Designing an antibody Fv against a Nocardia YbaB/EbfC protein

The starting design is an antibody Fv that sits across two surfaces of a YbaB/EbfC family DNA-binding protein from Nocardia, with VH mainly on a strand and loop and VL along a helix. All structures and binding changes here come from computational prediction, not laboratory measurement.

Target: MTEDLDRLAHRVAELNAAVGEVRGTSYSPDGSVHIEVDIYGAITRLRLNEFAMEHGPERFAELIIDCHDRAHAAAVIDARSAYESVRAQQDSRGIR

Starting design: VH: QVQLVQSGAEVKKPGASVKVSCKAFGYTFTGSSIHWVRQAPGQGLEWVGWIFPNDGNTRYAQKFQGRVTMTRDTSISTAYMELSRLRSDDTAVYYCARFSGSSPDGLDSWGQGTMVTVSS VL: DIQMTQSPSSVSASVGDRVTIACQASQYVIYFVNWYQQRPGKAPQLLIYKASRLHSGVPSRFSGSGSGTDFTLTINSLQPEDFATYYCQQDVSQPNTFGGGTKLEIK

Co-folded model of the target and the binder:
């Protein structure tokens, strides 16, 4: 009884760890913006270089938005893959 | 007037290595990623990987992991792709392409391609 | 990896025709899909980026649409110079996979 709950807790912890470690990253095309996000889209790293303002404020804002969108989509895609990989591994080890 | 100029065609035997160069002109080399894309005769485009010349960061498609190395020399604005343990199915035209610099997204400038032929 | 499925694999059309090429991503890519034209013996050239935006110098008869997983390239009055192979590409997730291509031939 308690051992079954402990096994379930371990499986959930493995899944949470795999998903929670995923980061998505993207660069703007010119390299002036670099964004890293977690699976929820929270920015975990942001780097701007000295060339960022050469585009003017409207294009610069677009580069940031696109870079964030790309990074977040990449994080979600990779999180799904990580989840499915760990699930398959858990299932193949036997449910016992 | 962005231009990417690649090294010349190569003929190699199975098991050898090839290193293709891609020299960049007309833009700030360290500000845009360089992608490598190959095309076997009569086939479609296949993404090999990319390098960001600013810091040398790379990503490779899984099927090339362990066989491909992408490097650059920022002093001469040149990117390189080396493919080792060549097989006959590595015969292809290898392109370098710039991911857009200060202009729109996408691979907006392509090298002329380098034919690599792997035959016994 | 995200698979990009293009259809049709080839199409024959006459000058002046309207041609539509489809591209489907195996996963959500928002609108980060590019389209390229490759004439025989030449390197690919960028036509469309972000699903619907024309690259500089591309004729307005080319248009792109779609978001999420379903994308189209349309040529609205086919010209002789449009005979080429067309490729879609996603650039959200690496590898930045291409579609299998659509060869456009003149009748």
């Amino acid at each position: 009884m308690t051992e079954d709950l402990d096994r379930l807790a371990h499986r959930v912890a493995e899944l949470n760890a795999a998903v929670g470690e995923v980061r998505g990253t993207s660069y703007s095309p010119d390299g002036s913006v670099h964004i890293e996000v977690d699976i929820y889209g929270a920015i975990t790293r942001l780097r701007l270089n000295e060339f960022a303002m050469e585009h003017g404020p409207e294009r610069f804002a677009e580069l940031i938005i696109d870079c964030h969108d790309r990074a977040h989509a990449a994080a979600v895609i990779d999180a799904r893959s990580a989840y499915e990989s760990v699930r398959a591994q858990q299932d193949s080890r036997g449910i016992r | 007037q962005v231009q990417l100029v690649q090294s010349g065609a190569e003929v190699k035997k199975p098991g050898a290595s090839v290193k293709v160069s891609c020299k960049a002109f007309g833009y700030t080399f360290t500000g845009s990623s360089i992608h490598w894309v190959r095309q076997a005769p009569g086939q479609g485009l296949e993404w090999v990987g990319w390098i960001f010349p600013n810091d040398g960061n790379t990503r490779y498609a899984q099927k090339f992991q362990g066989r491909v190395t992408m490097t650059r020399d920022t002093s001469i604005s040149t990117a390189y792709m080396e493919l080792s343990r060549l097989r006959s199915d590595d015969t292809a035209v290898y392109y370098c392409a710039r991911f857009s610099g200060s202009s729109p997204d996408g691979l907006d400038s392509w090298g002329q391609g380098t034919m690599v032929t792997v035959s016994s | 990896d995200i698979q990009m499925t293009q259809s049709p694999s080839s199409v024959s059309a006459s000058v002046g025709d309207r041609v539509t090429i489809a591209c489907q991503a195996s996963q959500y890519v928002i609108y980060f899909v590019n389209w390229y034209q490759q004439r025989p013996g030449k390197a690919p050239q960028l036509l469309i980026y972000k699903a619907s935006r024309l690259h500089s110098g591309v004729p307005s008869r080319f248009s792109g649409s779609g978001s999420g997983t379903d994308f189209t390239l349309t040529i609205n009055s086919l010209q002789p110079e449009d005979f080429a192979t067309y490729y879609c590409q996603q650039d959200v997730s690496q590898p930045n996979t291409f579609g299998g291509g659509t060869k456009l031939e003149i009748k």

Numbering is sequential along each chain. Binder residues carry a VH or VL label, and unlabelled residues belong to the target.

VH W50, VH F52 and VH F99 pack around the stretch from Y27 to G31. On the helix, VL F32 lies against D69 and R70, and VL V92 against A73 and I77. Salt bridges join VL K50 to D66, VL R53 to E62, and both VL D91 and VH D105 to R70. Each mutant is made from, and compared with, the best design so far, called the template.

What does VL F32→P do? It is predicted to be harmful, and the template stays. The ring that covers D69 and R70 is gone, and the mutant cannot be placed reliably. Proline probably offers too little surface, and may also bend CDR-L1.

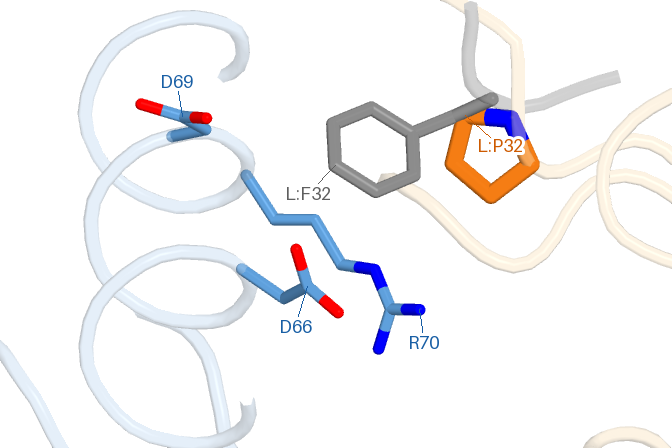
VL F32→P beside target D66, D69 and R70, with the old side chain gray, the new one orange and target residues blue. In every panel, a dashed line is a polar contact in that particular model; only those that persist from model to model count as bonds in the text.

How about VH F52→L? The substitution is predicted to be harmless, with no gain, and is not kept. In CDR-H2, leucine holds Y27 but gives up G31. As the pose shifts, VH N54 reaches F51 while VL R53 leaves E62, so gains and losses may cancel.

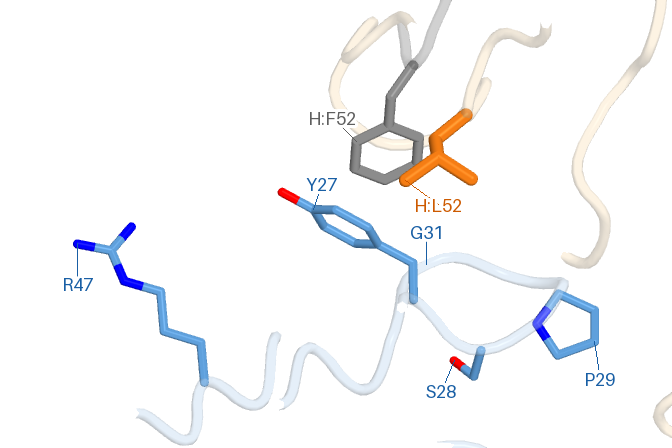
VH F52→L near target Y27, P29 and G31.

Suppose VH F52→L comes with VH G31→H and VH D105→G? This mutant is predicted to be helpful and becomes the template. Histidine trades a backbone hydrogen bond with G31 for packing on H55, and leucine stays on Y27. Glycine gives up the R70 salt bridge but removes a negative charge near D66. The pose also moves, so no single substitution can take the credit.

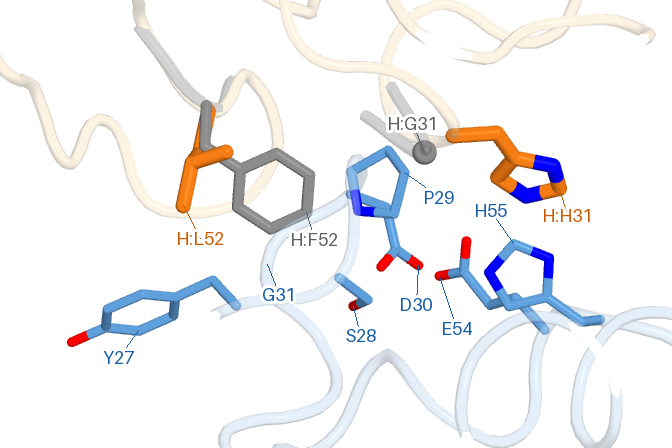
VH G31→H and VH F52→L near target Y27, G31 and H55, with the old binder overlaid on the new pose.

What follows from VH H31→R with VH L52→F? The pair is predicted to be harmful and is dropped. Arginine leaves H55 for D30, F51 and a salt bridge with E54, while phenylalanine adds D30 and G31 to its Y27 contact. Losses elsewhere, of VH S100 with R59 and VL Y28 with R80, may outweigh these local gains.

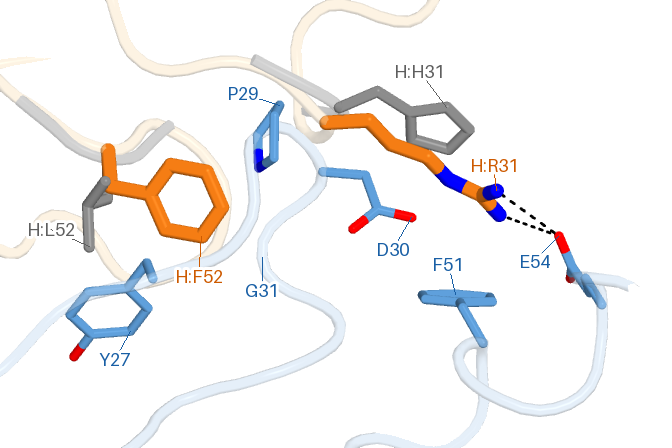
VH H31→R and VH L52→F near target Y27, D30, F51 and E54, with the old binder overlaid on the new pose.

And VH N57→F with VL V92→F? Predicted to be helpful, they form the new template. VH F57 packs against Y27, which asparagine only grazes. In a shifted pose, VL F92 covers R70 and A73, where valine covers A73 and I77. Flat rings suit both a tyrosine and an arginine's long side chain, so either could contribute.

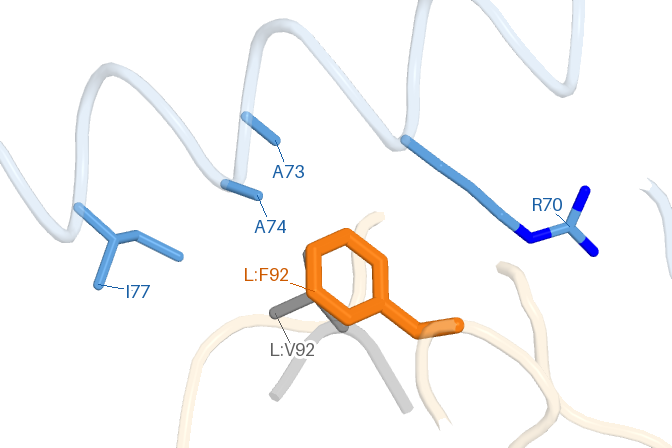
VL V92→F beside target R70, A73, A74 and I77.

What if VH S33→G, VL F32→R and VL F92→E arrive together? They are predicted to be very harmful and are discarded. In the template, the serine hydrogen-bonds to the P29 backbone and both rings rest on R70. The mutant has no dependable pose, but replacing that packing with charges is a plausible cause.

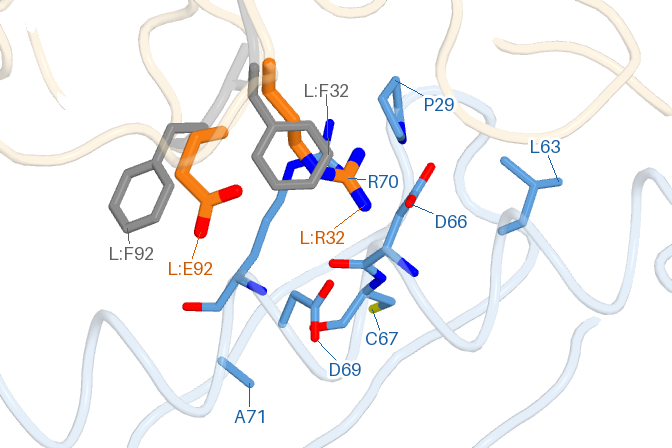
VL F92→E and VL F32→R with target D66, D69 and R70.

How do VL Q27→W and VL K50→R fare? This pair is predicted to be very harmful, so the template stands. The glutamine only brushes I77, whereas the lysine now bridges E62 and D66. Without a trustworthy pose for the mutant, we cannot tell whether tryptophan's bulk or arginine's different shape is responsible.

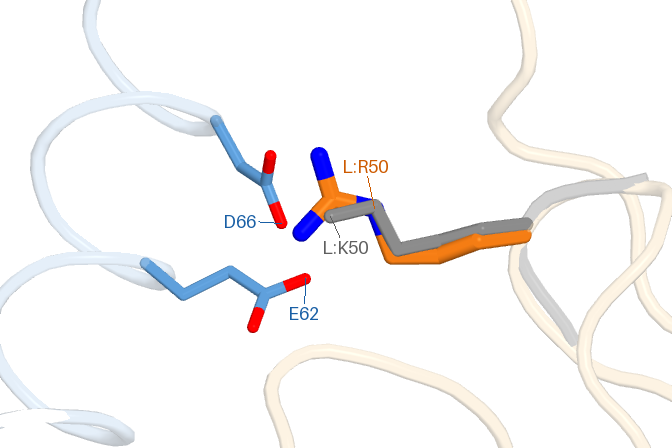
VL K50→R with target E62 and D66.

What happens with VH F99→L, in CDR-H3? It is predicted to be very harmful and is left behind. Leucine packs against P29 and D30 just as phenylalanine does, so the contacts do not explain the drop.

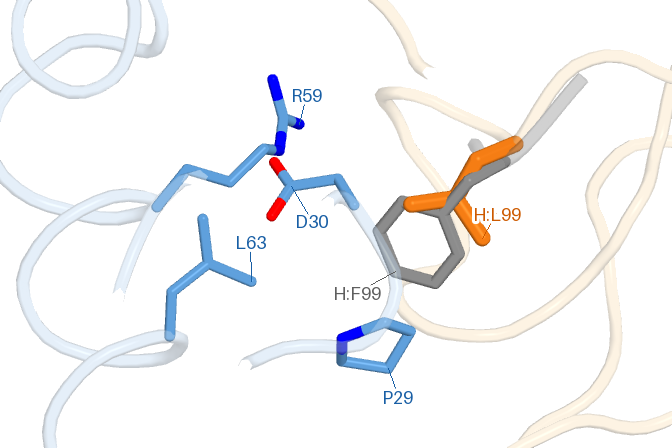
VH F99→L near target P29, D30, R59 and L63.

What about VL F92→V on its own? The reversal is predicted to be very harmful, and phenylalanine stays. Valine still meets R70 and A73, but the pose shifts, VH H35 loses its hydrogen bond to P29, and VH S33 comes off D30. The CDR-L3 ring may therefore help position VH as well.

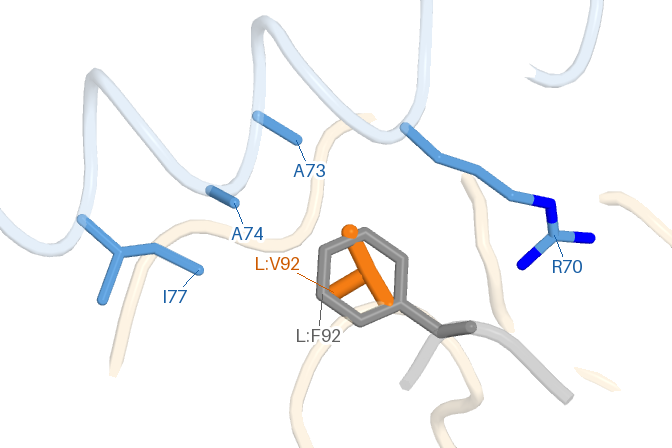
VL F92→V beside target R70, A73, A74 and I77.

Where do VH L52→H, VH S102→W and VL K50→Y lead? The combination is predicted to be very harmful and is not kept. In the template, the leucine lies against G31 and F51, the serine skims R59, and the lysine pairs with E62 and D66. No reliable pose emerges for the mutant. Losing the positive charge is one suspect, and crowding by tryptophan another.

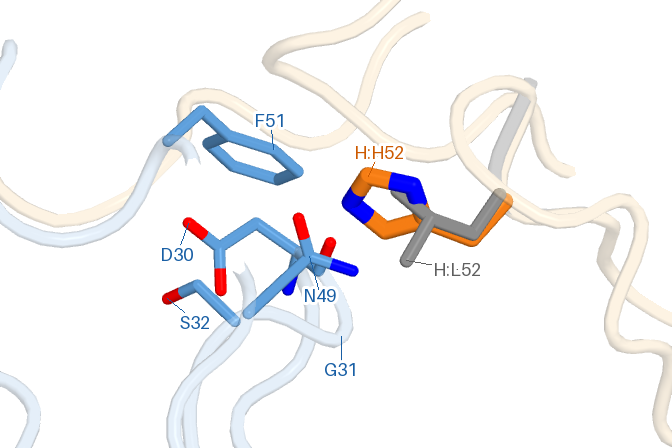
VH L52→H with target G31, N49 and F51.

Suppose we combine VH H31→R and VL F92→V? This is predicted to be very harmful, leaving the template unchanged. Arginine keeps histidine's contact with F51 and turns its hydrogen bond with E54 into a salt bridge. Valine remains on R70 and A73, but the same VH contacts go as with valine alone, which suggests that arginine cannot compensate.

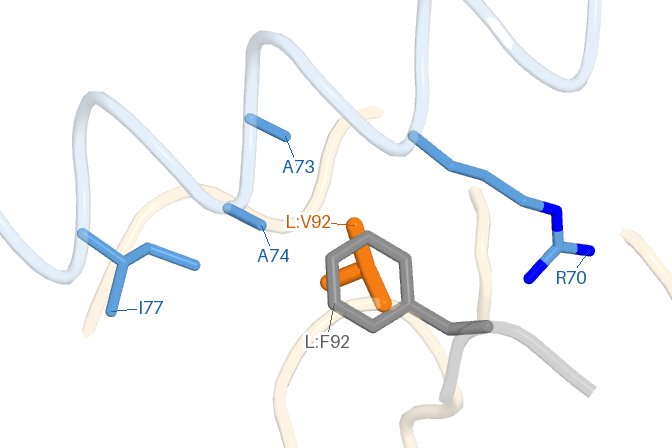
VL F92→V near target R70, A73, A74 and I77.

What comes of VH G105→D with VL D91→Q? The pair is predicted to be helpful and is carried forward. Where glycine has no lasting contact, aspartate forms a salt bridge with R59, though close to the acidic E62 and D66. Glutamine gives up the R70 salt bridge and only grazes P29 and R70. Moving the negative charge may suit this mixed surface, but the two effects are not separated.

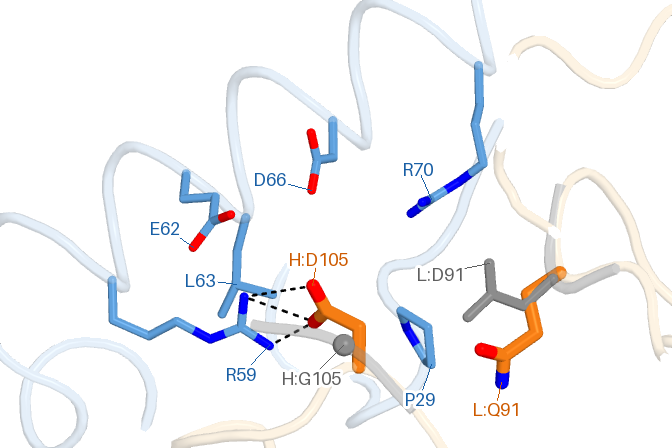
VH G105→D and VL D91→Q among target R59, E62, D66 and R70.

And VH D105→Q with VL K50→H? They are predicted to be harmful and are set aside. Glutamine rests against R59 without a salt bridge, and histidine hardly reaches D66, whereas lysine pairs with both E62 and D66. Lost charge pairing is the likely cost.

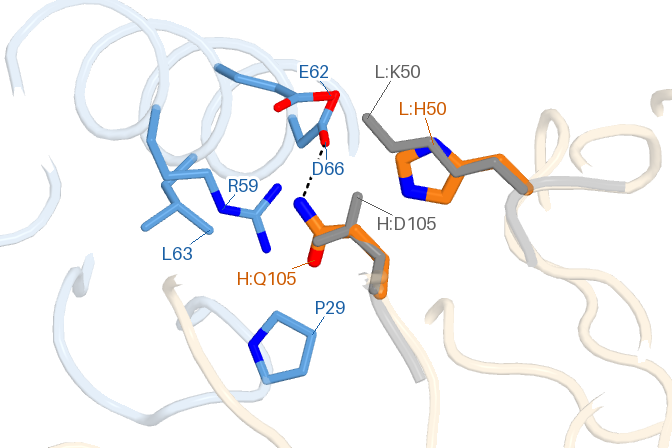
VH D105→Q and VL K50→H among target R59, E62 and D66.

How does VL F92→V fare in this template? It is predicted to be harmful, so the ring is retained. Phenylalanine now spans R70, A73, A74 and I77, all of which valine merely brushes. The smaller side chain seems unable to fill the space.

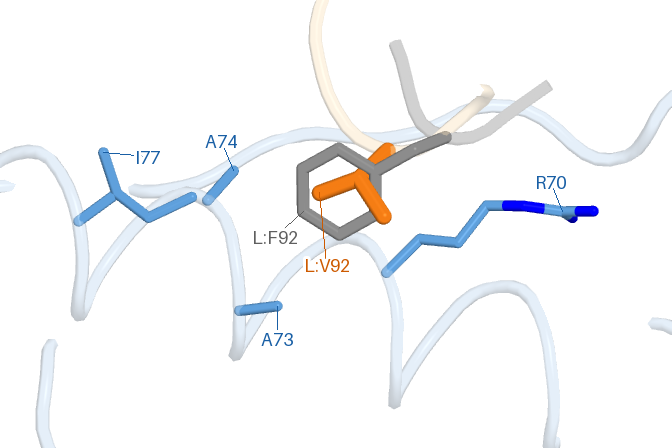
VL F92→V with target R70, A73, A74 and I77.

What does VH F99→P do? It is predicted to be helpful, and the mutant becomes the template. Proline keeps the packing on P29 and D30, while like charges separate elsewhere: VH D105 from E62, and VL K50 from R59. Since leucine touches the same residues and does badly, proline's advantage may lie in how it shapes CDR-H3.

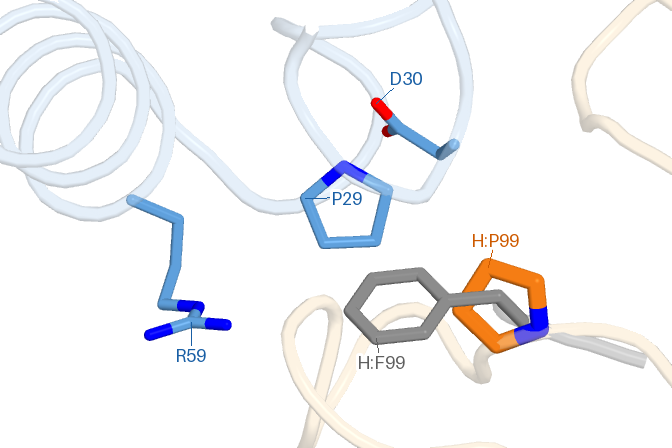
VH F99→P near target P29, D30 and R59.

With that proline in place, what of VL F92→V? The substitution is again predicted to be harmful and is dropped. Packing across R70, A73, A74 and I77 dwindles to glancing contacts, and VL Y28 leaves I77, which again points to a need for bulk here.

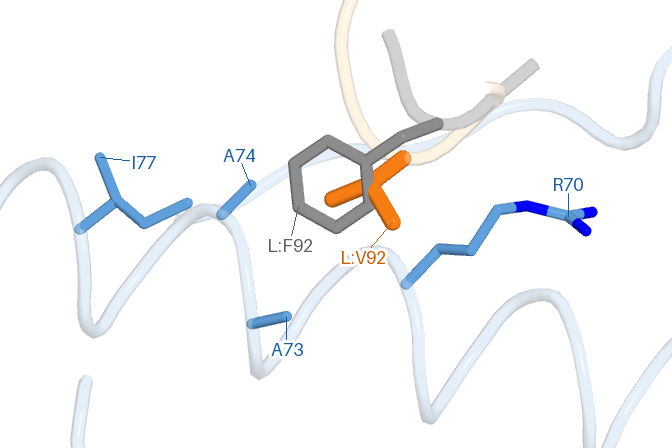
VL F92→V alongside target R70, A73, A74 and I77.

What if we make VH L52→R, VH S103→T and VH D105→G? Together they are predicted to be harmless but no better, and the template stays. Arginine extends leucine's G31 contact to N49 and F51 and hydrogen-bonds to the G31 backbone. Threonine's backbone bonds to R59, which serine only skims. Glycine, however, loses the salt bridge that aspartate now makes with R70, perhaps offsetting those gains.

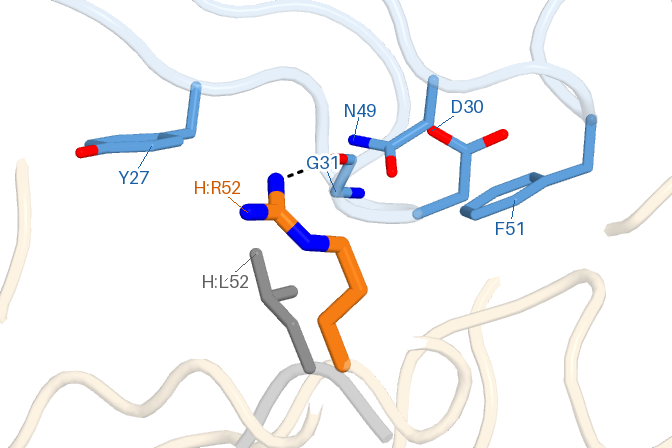
VH L52→R near target G31, N49 and F51.

The best design overall carries VH G31→H, VH F52→L, VH N57→F, VH F99→P, VL D91→Q and VL V92→F. Its predicted binding is far better than that of the starting design, and its interface is modelled with confidence.

Final design: VH: QVQLVQSGAEVKKPGASVKVSCKAFGYTFTHSSIHWVRQAPGQGLEWVGWILPNDGFTRYAQKFQGRVTMTRDTSISTAYMELSRLRSDDTAVYYCARPSGSSPDGLDSWGQGTMVTVSS VL: DIQMTQSPSSVSASVGDRVTIACQASQYVIYFVNWYQQRPGKAPQLLIYKASRLHSGVPSRFSGSGSGTDFTLTINSLQPEDFATYYCQQQFSQPNTFGGGTKLEIK

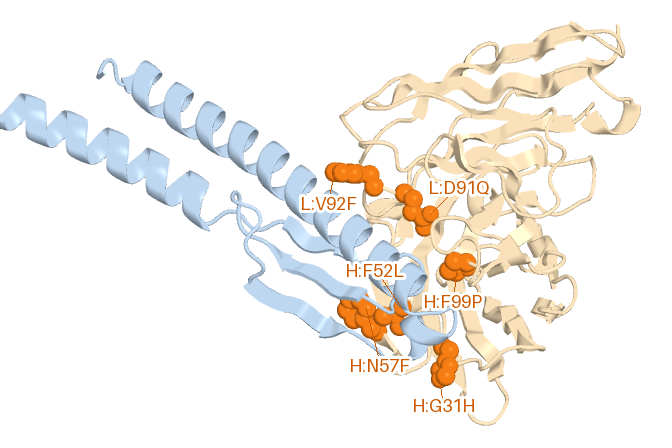
The final complex, with the target pale blue, the binder pale orange and side chains that differ from the start as orange spheres.

So what does this target want? Along the helix, the predictions favor aromatic cover: VL F92 over R70, A73, A74 and I77, the best-supported preference, and VL F32 against D66 and R70. At the P29 and D30 loop, they favor proline at VH 99, with VH S33 and VH H35 supplying hydrogen bonds to the backbone.

The favored design also sets VH W50 and VH F57 against Y27, VH H31 against F51 and E54, positive VL K50 and VL R53 by the acidic patch of E62 and D66, and negative VH D105 by R70, though none of these is tested alone. The predictions argue against valine at VL 92, leucine at VH 99 and proline at VL 32, and, less directly, against replacing VL K50 or swapping the helix-facing rings for charges. An added contact or salt bridge is no guarantee of better predicted binding, since the rest of the interface can move in response.